Target, a DUF86 domain-containing protein from Bacteria (possibly one domain of a longer chain): MKRLPLKSQSIIPRIDGITKDIEKLRTLAKVPQEEFYNAANDHYDVAKLRLREALEGVFNIGAHILSRIEGGRASEYREIARKLGEQGIVEKEFADKELSQMAGYRNRLTHFYAEITPNELYDILHNNLGDFETFLVAVKNIIEHPENFNLTIE

Starting binder, a minibinder of 66 residues: KRSWLEIMFIGVFREAVKKPGFTKEKLKKESIKNAIDAGAVPDEDAEKEVEDFLKKYTIEDLKKII

A model of the two together, with the target as the first chain:
């Protein structure tokens, strides 16, 4: 299987961006529910933007890693999730469940924009932000130990 | 801890229950459509995922959540 070097400039800035998005989202999770729901505040809008950015960042990193593996290329987010598990880049159970569902949620943010309520988003802030950390741990492990994945970094 | 998919389905319920003529069958159909349109699971698995969700949460359970 042909494997091209990972481009650190395609990964490390995205890790930083996702980390900052999650830090902001965790701050917003501490906002009382009544205040978060208040349309006079921008909390909902900021949370939705940061969540979308973090989700897109995840799949952009995934797409880059897959592009370095012969036959790995994928552009549709659920396929990216599946192939990341198939290639052992992330644990297969995480890829097939949490990561696949994250792909679906990013698509929901695009297709069902008007139907996403502050309640739904507030639930994400309190239930699901740990899944970003699981993904970032896997990516950082690859960056720190690329030889374990038969990869190199440039 | 609720999965991304469960939160999506609760969101579908929150909007569906406001509509006149709400039934559990209409909720099931709309939830399947949302799962397929979002691409969260393979299309052939969407009905089972929604059925599993509706076994886990009764309509009364869902009303307490929202």

The site on the target is mostly helical. It runs from L51 and R78 through the stretch E98 to R108, then through a loop containing F112, Y113, E115 and T117, and on to a second helical stretch from N119 to F132. The exposed chemistry is mixed. Y105, I124 and F132 offer nonpolar or aromatic surface, E98, E120, D123 and D131 are acidic, and R78 and R108 are basic.

The starting binder meets this surface mainly with helix 1. W4 is its most connected residue, resting against L51, Q101, M102, Y105, I124, N128 and F132 and hydrogen bonding to D131. I7 lies on E120, D123, I124 and N127, while M8 covers Y105 and R108. R14 hydrogen bonds to T117, and K1 forms a salt bridge with D131. On the other side, N34 in helix 2 hydrogen bonds to R108, and the loop residues G39 and A40 offer backbone hydrogen bonds to R78 and S100.

Structures and outcomes here are all computed; no experiment stands behind any of them. Each mutant is compared with the running best, which at first is the starting binder.

## Mutant 1: L5F + I7L + P42E

Two edits fall in helix 1 and one in a loop. L5 sits against Q101 and hydrogen bonds to it through its backbone. I7 covers E120, D123, I124 and N127. P42 only grazes R78.

Introduced into this binder, L5F + I7L + P42E is predicted to be a neutral change for binding, and the running best stays as it was.

F5 keeps both contacts with Q101 and adds G104. L7 holds D123, I124 and N127 but gives up E120, and E42 still only grazes R78. R14 loses its contacts with T117. The likely reason for the tie is that both helix edits exchange one nonpolar side chain for another.

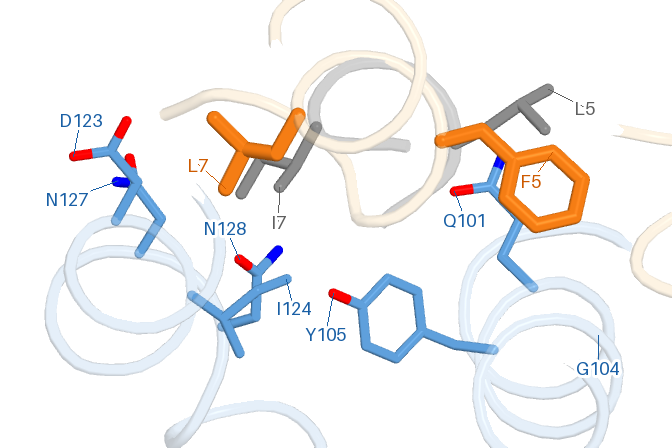
Close-up of L5F and I7L near Q101, G104, Y105, D123, I124, N127 and N128, with the old side chains in gray, the new ones in orange and the target's residues in blue. Dashes in these pictures mark polar contacts in a single prediction; the description keeps to bonds found in a majority of the models.

## Mutant 2: L5S + G11W + R14Y

All three edits lie along helix 1 of the starting binder. L5 touches Q101 as before, G11 has only slight contact with R108 and E120, and R14 hydrogen bonds to T117 while lying against T117 and N119.

My guess is that L5S + G11W + R14Y leaves binding unchanged, so the running best is kept.

S5 still touches Q101 but loses its backbone hydrogen bond. W11 gains N119, E120 and D123, including a hydrogen bond to D123, whereas Y14 has only a light touch on N119. The backbone hydrogen bonds from A38 to N107 and from A40 to S100 also disappear. The new tryptophan contacts may be offsetting these losses, though the three edits cannot be separated.

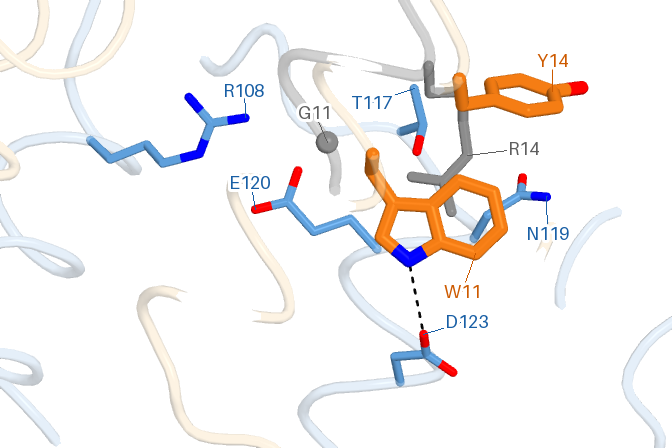
Close-up of G11W and R14Y near the target's R108, T117, N119, E120 and D123.

## Mutant 3: K1R

This single edit is at the binder's first residue, in the loop before helix 1. K1 lies against N127 and forms a salt bridge with D131.

Against the running best, the K1R variant is predicted to tie on affinity, and it is not carried forward.

R1 keeps the salt bridge with D131 and adds one with E98, and its side chain hydrogen bonds to the backbone of N127. Arginine preserves lysine's positive charge, which probably explains why nothing is lost. The extra contacts bring no predicted gain, a reminder that a longer contact list does not guarantee a better binder.

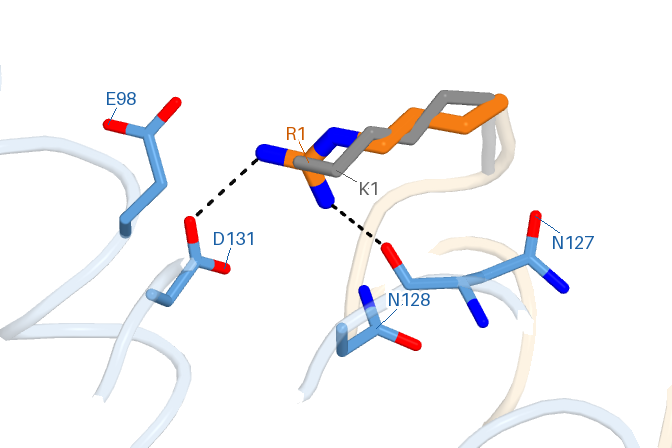
Close-up of K1R near the target's E98, N127, N128 and D131.

## Mutant 4: L5A + R14Y

Both edits are in helix 1 of the starting binder. L5 rests on Q101 with a backbone hydrogen bond, and R14 holds T117 and N119, with a hydrogen bond to T117.

Carrying L5A + R14Y, the complex with the target is predicted to be less stable than the running best, which therefore stands.

A5 still meets Q101, but without the backbone hydrogen bond. Y14 rests on T117 and no longer on N119. Elsewhere, R2 loses its backbone hydrogen bond to N127, I7 loses N127 and A38 loses G104, while E15 gains E115. The drop plausibly reflects this general thinning of contacts. Neither edit can be blamed alone, since R14Y also occurs in the tied mutant with L5S and G11W.

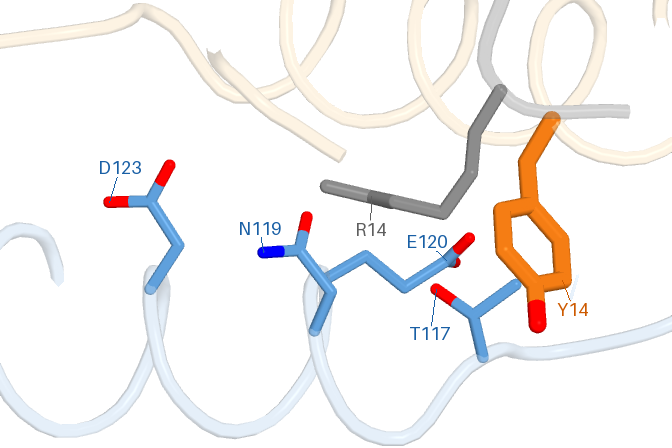
Close-up of R14Y near the target's T117, N119, E120 and D123.

## Mutant 5: K1S + I7V + N34L

The edits are spread over the first loop, helix 1 and helix 2. K1 forms its salt bridge with D131 and touches N127, I7 covers E120, D123, I124 and N127, and N34 hydrogen bonds to R108.

Here K1S + I7V + N34L raises predicted binding, and the mutant becomes the running best.

S1 has only slight contact with N127 and no salt bridge. V7 keeps E120, D123 and I124 but drops N127. L34 replaces the hydrogen bond to R108 with nonpolar contact. R14 leaves T117 and forms a salt bridge with D123, which may be part of the gain, since it pairs opposite charges. The three edits arrive together, so none earns the credit by itself. The result does suggest that the K1 salt bridge is dispensable.

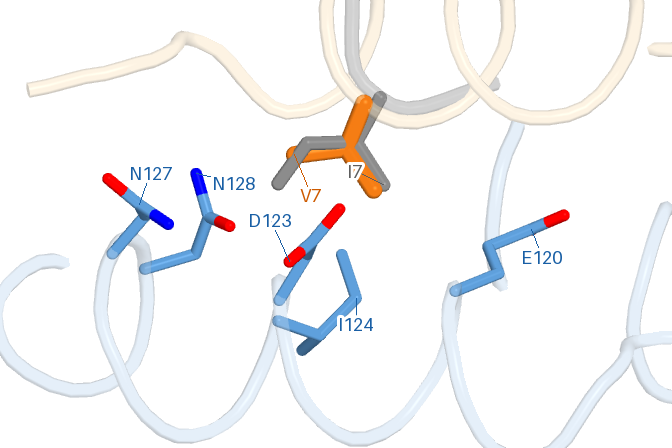
Close-up of I7V near the target's E120, D123, I124, N127 and N128.

## Mutant 6: W4M + V41E

W4, in helix 1, is surrounded by L51, Q101, M102, Y105, I124, N128 and F132, and hydrogen bonds to D131 and, through its backbone, to Q101. V41, in the loop after helix 2, makes only slight contact with R78 and S100.

Assuming the binder acquires W4M + V41E, the complex with the target is predicted to be far less stable. The running best is unchanged.

The model gives no dependable placement of this binder on the target, so there are no new contacts to read. Methionine is nonpolar but lacks tryptophan's broad aromatic ring, which could cost much of the contact around Y105. The share due to V41E is unknown from this mutant.

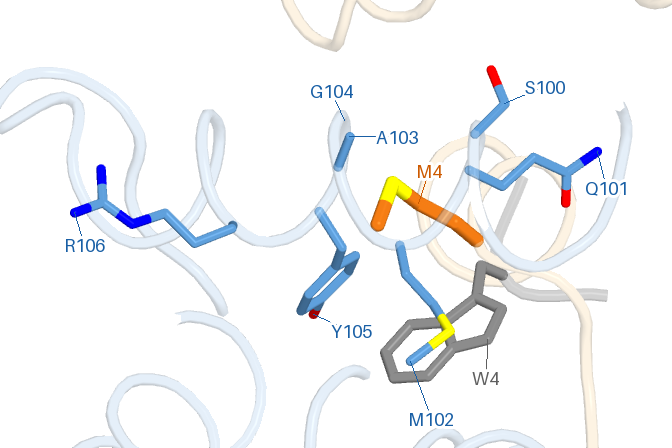
Close-up of W4M, laid onto the earlier design's pose, near the target's S100, Q101, M102, A103, G104, Y105 and R106.

## Mutant 7: R2E + E15M + V41I

In the running best, R2 forms a salt bridge with D123, rests on N127, and hydrogen bonds through its backbone to N127 and N128. E15, in helix 1, lightly meets T117, and V41 has its slight contact with R78 and S100.

Introduced into this binder, R2E + E15M + V41I is predicted to be a severe setback for binding, and it is dropped.

No reliable bound arrangement emerges. R2E puts a negative charge where a positive one faced D123, so repulsion is a reasonable suspect, but the other two edits came with it and cannot be cleared.

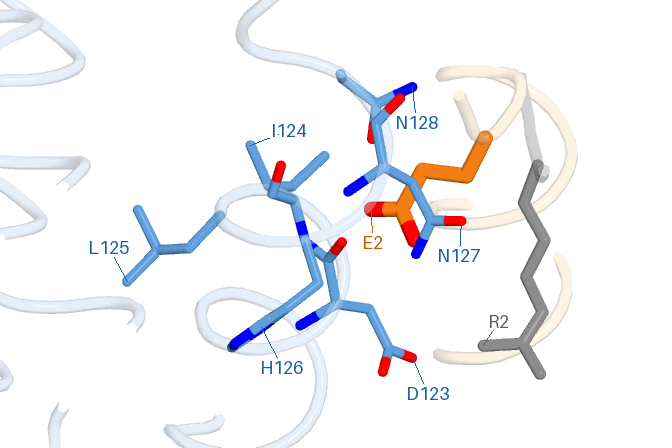
Close-up of R2E, laid onto the earlier design's pose, near the target's D123, I124, L125, H126, N127 and N128.

## Mutant 8: L5A + L34V + A40V

L5 contacts Q101 with side chain and backbone. L34, gained with the current running best, lies on R108. A40 gives a backbone hydrogen bond to S100.

My guess is that L5A + L34V + A40V weakens binding, and the running best remains in place.

A5 retains only the backbone hydrogen bond to Q101, and V34 merely skims R108. V40 finds new neighbors in Q101, Y105 and R108, with its backbone hydrogen bond now going to R78 instead of S100. Two side chains have become smaller and lost contact, which may outweigh what V40 gains, but the edits are not separated.

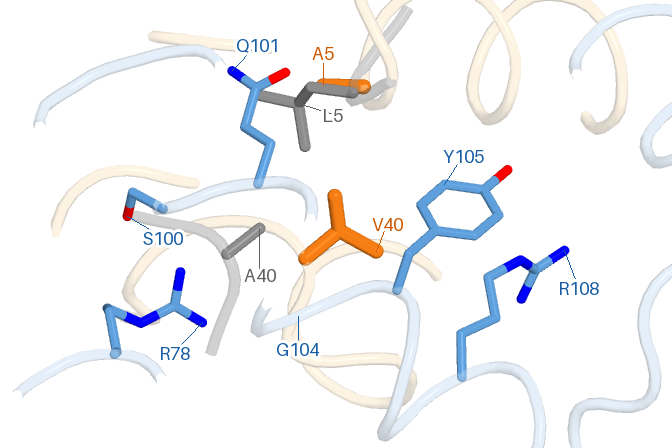
Close-up of L5A and A40V near the target's R78, S100, Q101, G104, Y105 and R108.

## Mutant 9: W4Q + A40T + V41E

W4 has the same wide set of neighbors and the hydrogen bond to D131. A40 hydrogen bonds to S100 through its backbone, and V41 sits lightly by R78 and S100.

Against the running best, the W4Q + A40T + V41E variant is predicted to lose on affinity by a wide margin, and it is set aside.

The binder can no longer be placed with any confidence. Glutamine is smaller and polar, a poor substitute for an aromatic ring beside Y105, I124 and F132. That is a likely contributor, not a proven cause, given the two loop edits beside it.

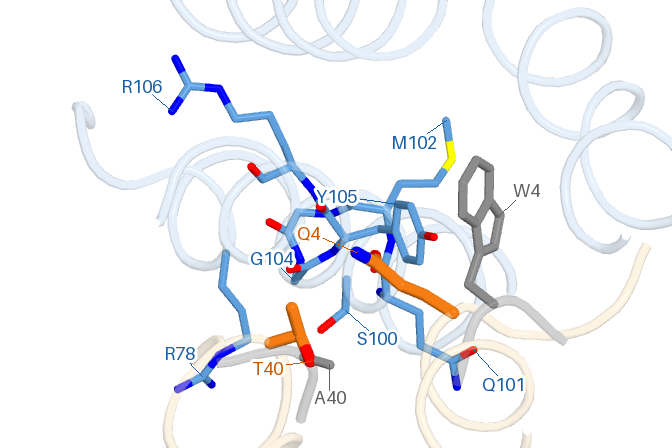
Close-up of W4Q and A40T, laid onto the earlier design's pose, near the target's R78, S100, Q101, M102, A103, G104, Y105 and R106.

## Mutant 10: V7F

This edit stands alone. V7, in helix 1, touches E120, D123 and I124.

Carrying V7F, the complex with the target is predicted to be more stable than the running best, and V7F is carried forward.

F7 keeps all three neighbors and adds Y105. M8 now also reaches G104, and S1 settles against N127. There are costs too: R2 loses its contacts with N127, and W4 loses its backbone hydrogen bond to Q101. The larger aromatic side chain probably helps by covering more nonpolar surface, now including the ring of Y105.

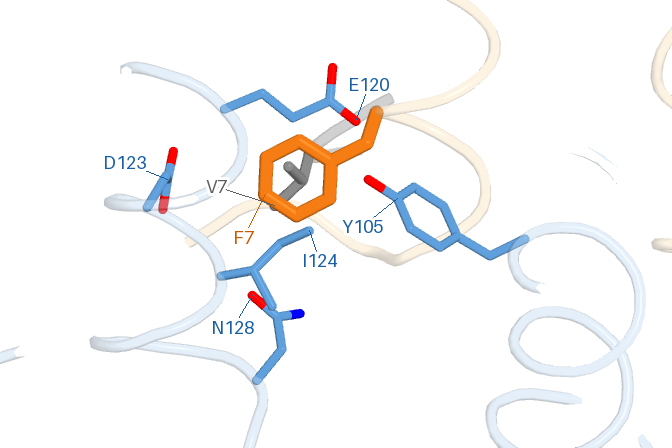
Close-up of V7F near the target's Y105, E120, D123, I124 and N128.

## Mutant 11: M8E + V41D

M8, in helix 1, lies over G104, Y105 and R108. V41, in its loop, has slight contact with R78 and S100.

Here M8E + V41D sharply lowers predicted binding, and the running best holds.

The bound arrangement is lost in the model. M8E exchanges a nonpolar side chain for a charged one beside Y105, which may forfeit useful contact even with the basic R108 close by. The contribution of V41D remains open.

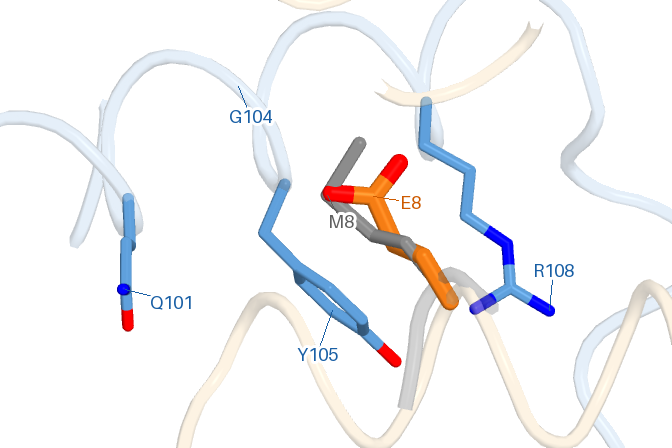
Close-up of M8E near the target's Q101, G104, Y105 and R108.

## Mutant 12: R2N + M8Y + G39W

R2 forms a salt bridge with D123 and a backbone hydrogen bond to N128. M8 covers G104, Y105 and R108. G39, in the loop after helix 2, passes close to R78, S100, A103 and G104 with little real contact.

Assuming the binder acquires R2N + M8Y + G39W, the complex with the target is predicted to be far less stable, so nothing is carried forward.

There is no credible pose from which to read contacts. G39W places a very large side chain where glycine has none, so crowding is one possible explanation. R2N also removes the charge facing D123, and the mutant cannot tell these effects apart.

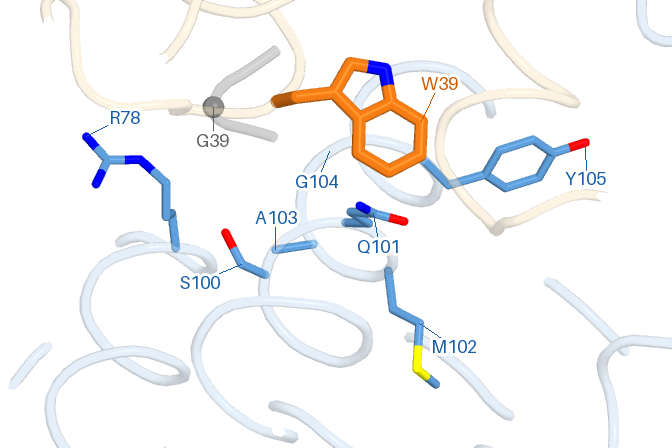
Close-up of G39W, laid onto the earlier design's pose, near the target's R78, S100, Q101, M102, A103, G104 and Y105.

## Mutant 13: W4Y

Here W4 changes alone. It rests against L51, Q101, M102, Y105, I124, N128 and F132, with a hydrogen bond to D131.

Introduced into this binder, W4Y is predicted to be a severe setback for binding, and W4 is retained.

The model finds no trustworthy bound state. Tyrosine is also aromatic, so aromaticity alone does not seem to suffice. Tryptophan's greater size is the likely difference, and this time no second edit shares the blame.

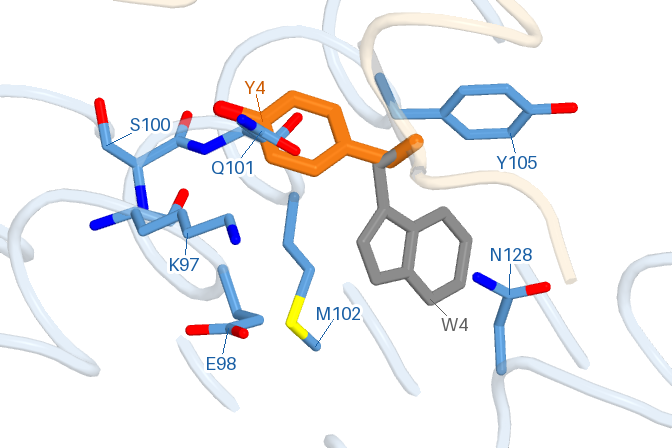
Close-up of W4Y, laid onto the earlier design's pose, near the target's K97, E98, S100, Q101, M102, Y105 and N128.

## Mutant 14: W4H + F7T + G39T

W4 has the neighbors just described. F7 touches Y105, E120, D123 and I124, and G39 passes near R78, S100, A103 and G104.

My guess is that W4H + F7T + G39T weakens binding severely, and the running best is untouched.

Again the binder has no settled position on the target. Two large aromatic side chains in helix 1 give way to smaller, more polar ones, which probably strips nonpolar cover from Y105 and I124. G39T may add to the damage, but its part is not isolated.

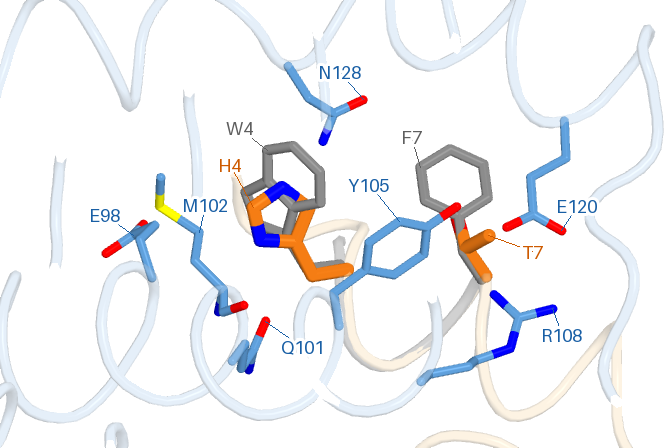
Close-up of W4H and F7T, laid onto the earlier design's pose, near the target's E98, Q101, M102, Y105, R108, E120 and N128.

## Mutant 15: R2H + W4E

R2 pairs with D123 and hydrogen bonds to N128 through its backbone. W4 fills its usual place and hydrogen bonds to D131.

Against the running best, the R2H + W4E variant is predicted to lose heavily on affinity, and both original residues stay.

No convincing complex is modelled. W4E brings a negative charge near D131 in place of a large aromatic ring, so both lost contact and repulsion are plausible. R2H may contribute as well.

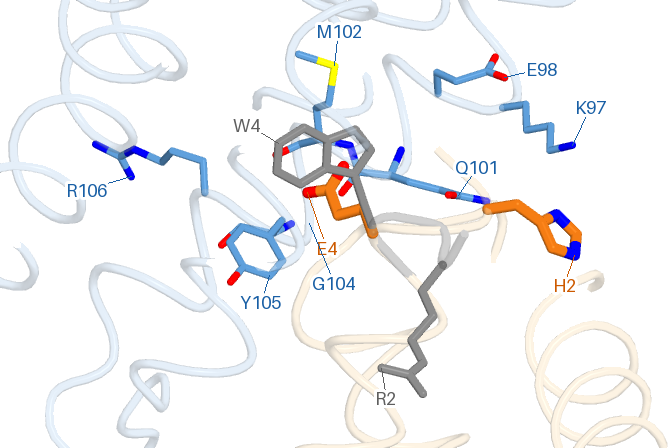
Close-up of R2H and W4E, laid onto the earlier design's pose, near the target's K97, E98, Q101, M102, G104, Y105 and R106.

## Mutant 16: S3H + V41T

S3, in the first loop, has slight contact with Q101 and N128. V41 is equally light on R78 and S100.

Carrying S3H + V41T, the complex with the target is predicted to be much less stable than the running best, which is kept.

The predicted binding arrangement falls apart. Neither old residue has much contact to lose, so the contacts do not explain so large a drop, nor do they show which edit matters more.

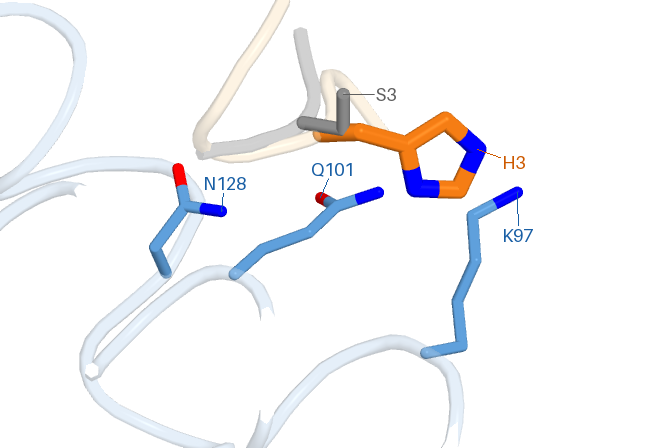
Close-up of S3H near the target's K97, Q101 and N128.

## Mutant 17: V41E

This mutant tests V41E without companions. V41 makes the same slight contact with R78 and S100.

Here V41E greatly lowers predicted binding, and V41 is retained.

The model offers no dependable pose. The edit puts an acidic residue near the basic R78, where simple charge pairing might have suggested a benefit, so the contacts leave the loss unexplained. The result also changes how earlier mutants read: V41E may be enough by itself to account for the failures it shared with W4M and with W4Q + A40T.

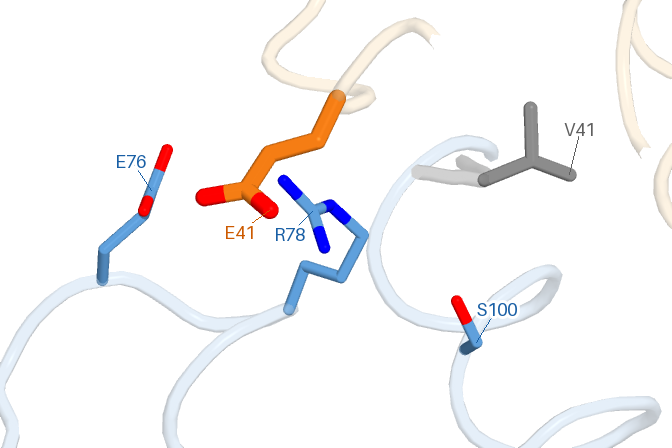
Close-up of V41E, laid onto the earlier design's pose, near the target's E76, R78 and S100.

## Mutant 18: G11A + A16M

Both edits are in helix 1. G11 only skims R108, and A16 has no steady contact with the target.

Assuming the binder acquires G11A + A16M, the complex with the target is predicted to be more stable, and the mutant becomes the running best.

A11 lightly touches R108 and Y113, while M16 still has no steady contact. Around them, V12 and E15 now rest on Y113, and the side chain of R14 hydrogen bonds to the backbone of E115. This added cover on the Y113 loop is the likely source of the gain, though the contacts do not show how the two edits share it.

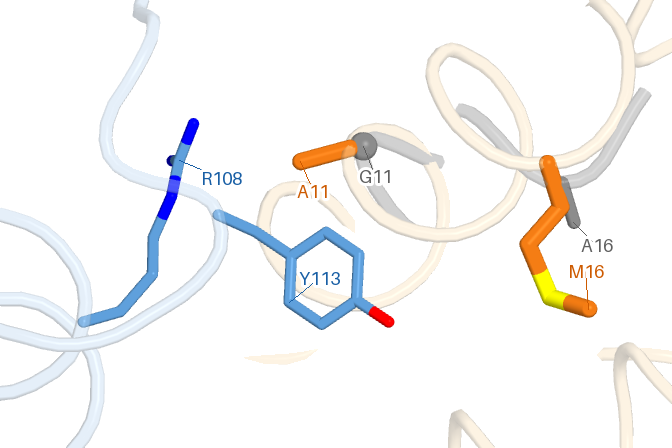
Close-up of G11A and A16M near the target's R108 and Y113.

## What this target wants from a binder

The last mutant is the overall best. It differs from the starting binder by K1S, I7F, N34L, G11A and A16M, and is predicted to bind far better.

Final binder: SRSWLEFMFIAVFREMVKKPGFTKEKLKKESIKLAIDAGAVPDEDAEKEVEDFLKKYTIEDLKKII

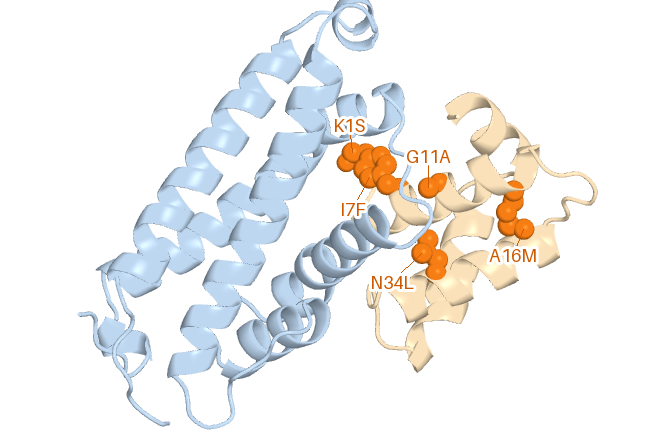
The whole final complex, with the target in pale blue, the binder in pale orange and the side chains that differ from the start as orange spheres.

The predictions favor a large aromatic anchor at position 4. W4 reaches across both helical stretches of the target, from L51 and Y105 to I124 and F132, and hydrogen bonds to D131. Every replacement tried there fails badly, and W4Y does so alone.

Position 7 favors a large nonpolar side chain, with phenylalanine the best tried: V7F helps by itself and adds contact with Y105. M8 is best left as a nonpolar neighbor to G104, Y105 and R108, although its replacements were tested only alongside other edits.

At position 2, a positive charge facing D123 looks worth keeping, with the same reservation. Position 1 is more forgiving, since arginine ties and serine appears in an improved mutant. Position 5 tolerates some change, but alanine appears only in weaker mutants.

The Y113 loop rewards cover. In the final model V12, E15, E30 and L34 all contact Y113, and L34, D37 and A38 contact F112. Leucine at position 34 arrived with a gain, and its shortening to valine came with a loss, both in company.

The loop after helix 2 calls for restraint. V41 should stay valine: V41E fails alone, and every other mutant with an edit there fails too, for reasons the contacts do not reveal. G39 is also safest unchanged, though its edits were never isolated. The wider lesson is that a residue with few visible contacts can still be one the predicted complex cannot spare.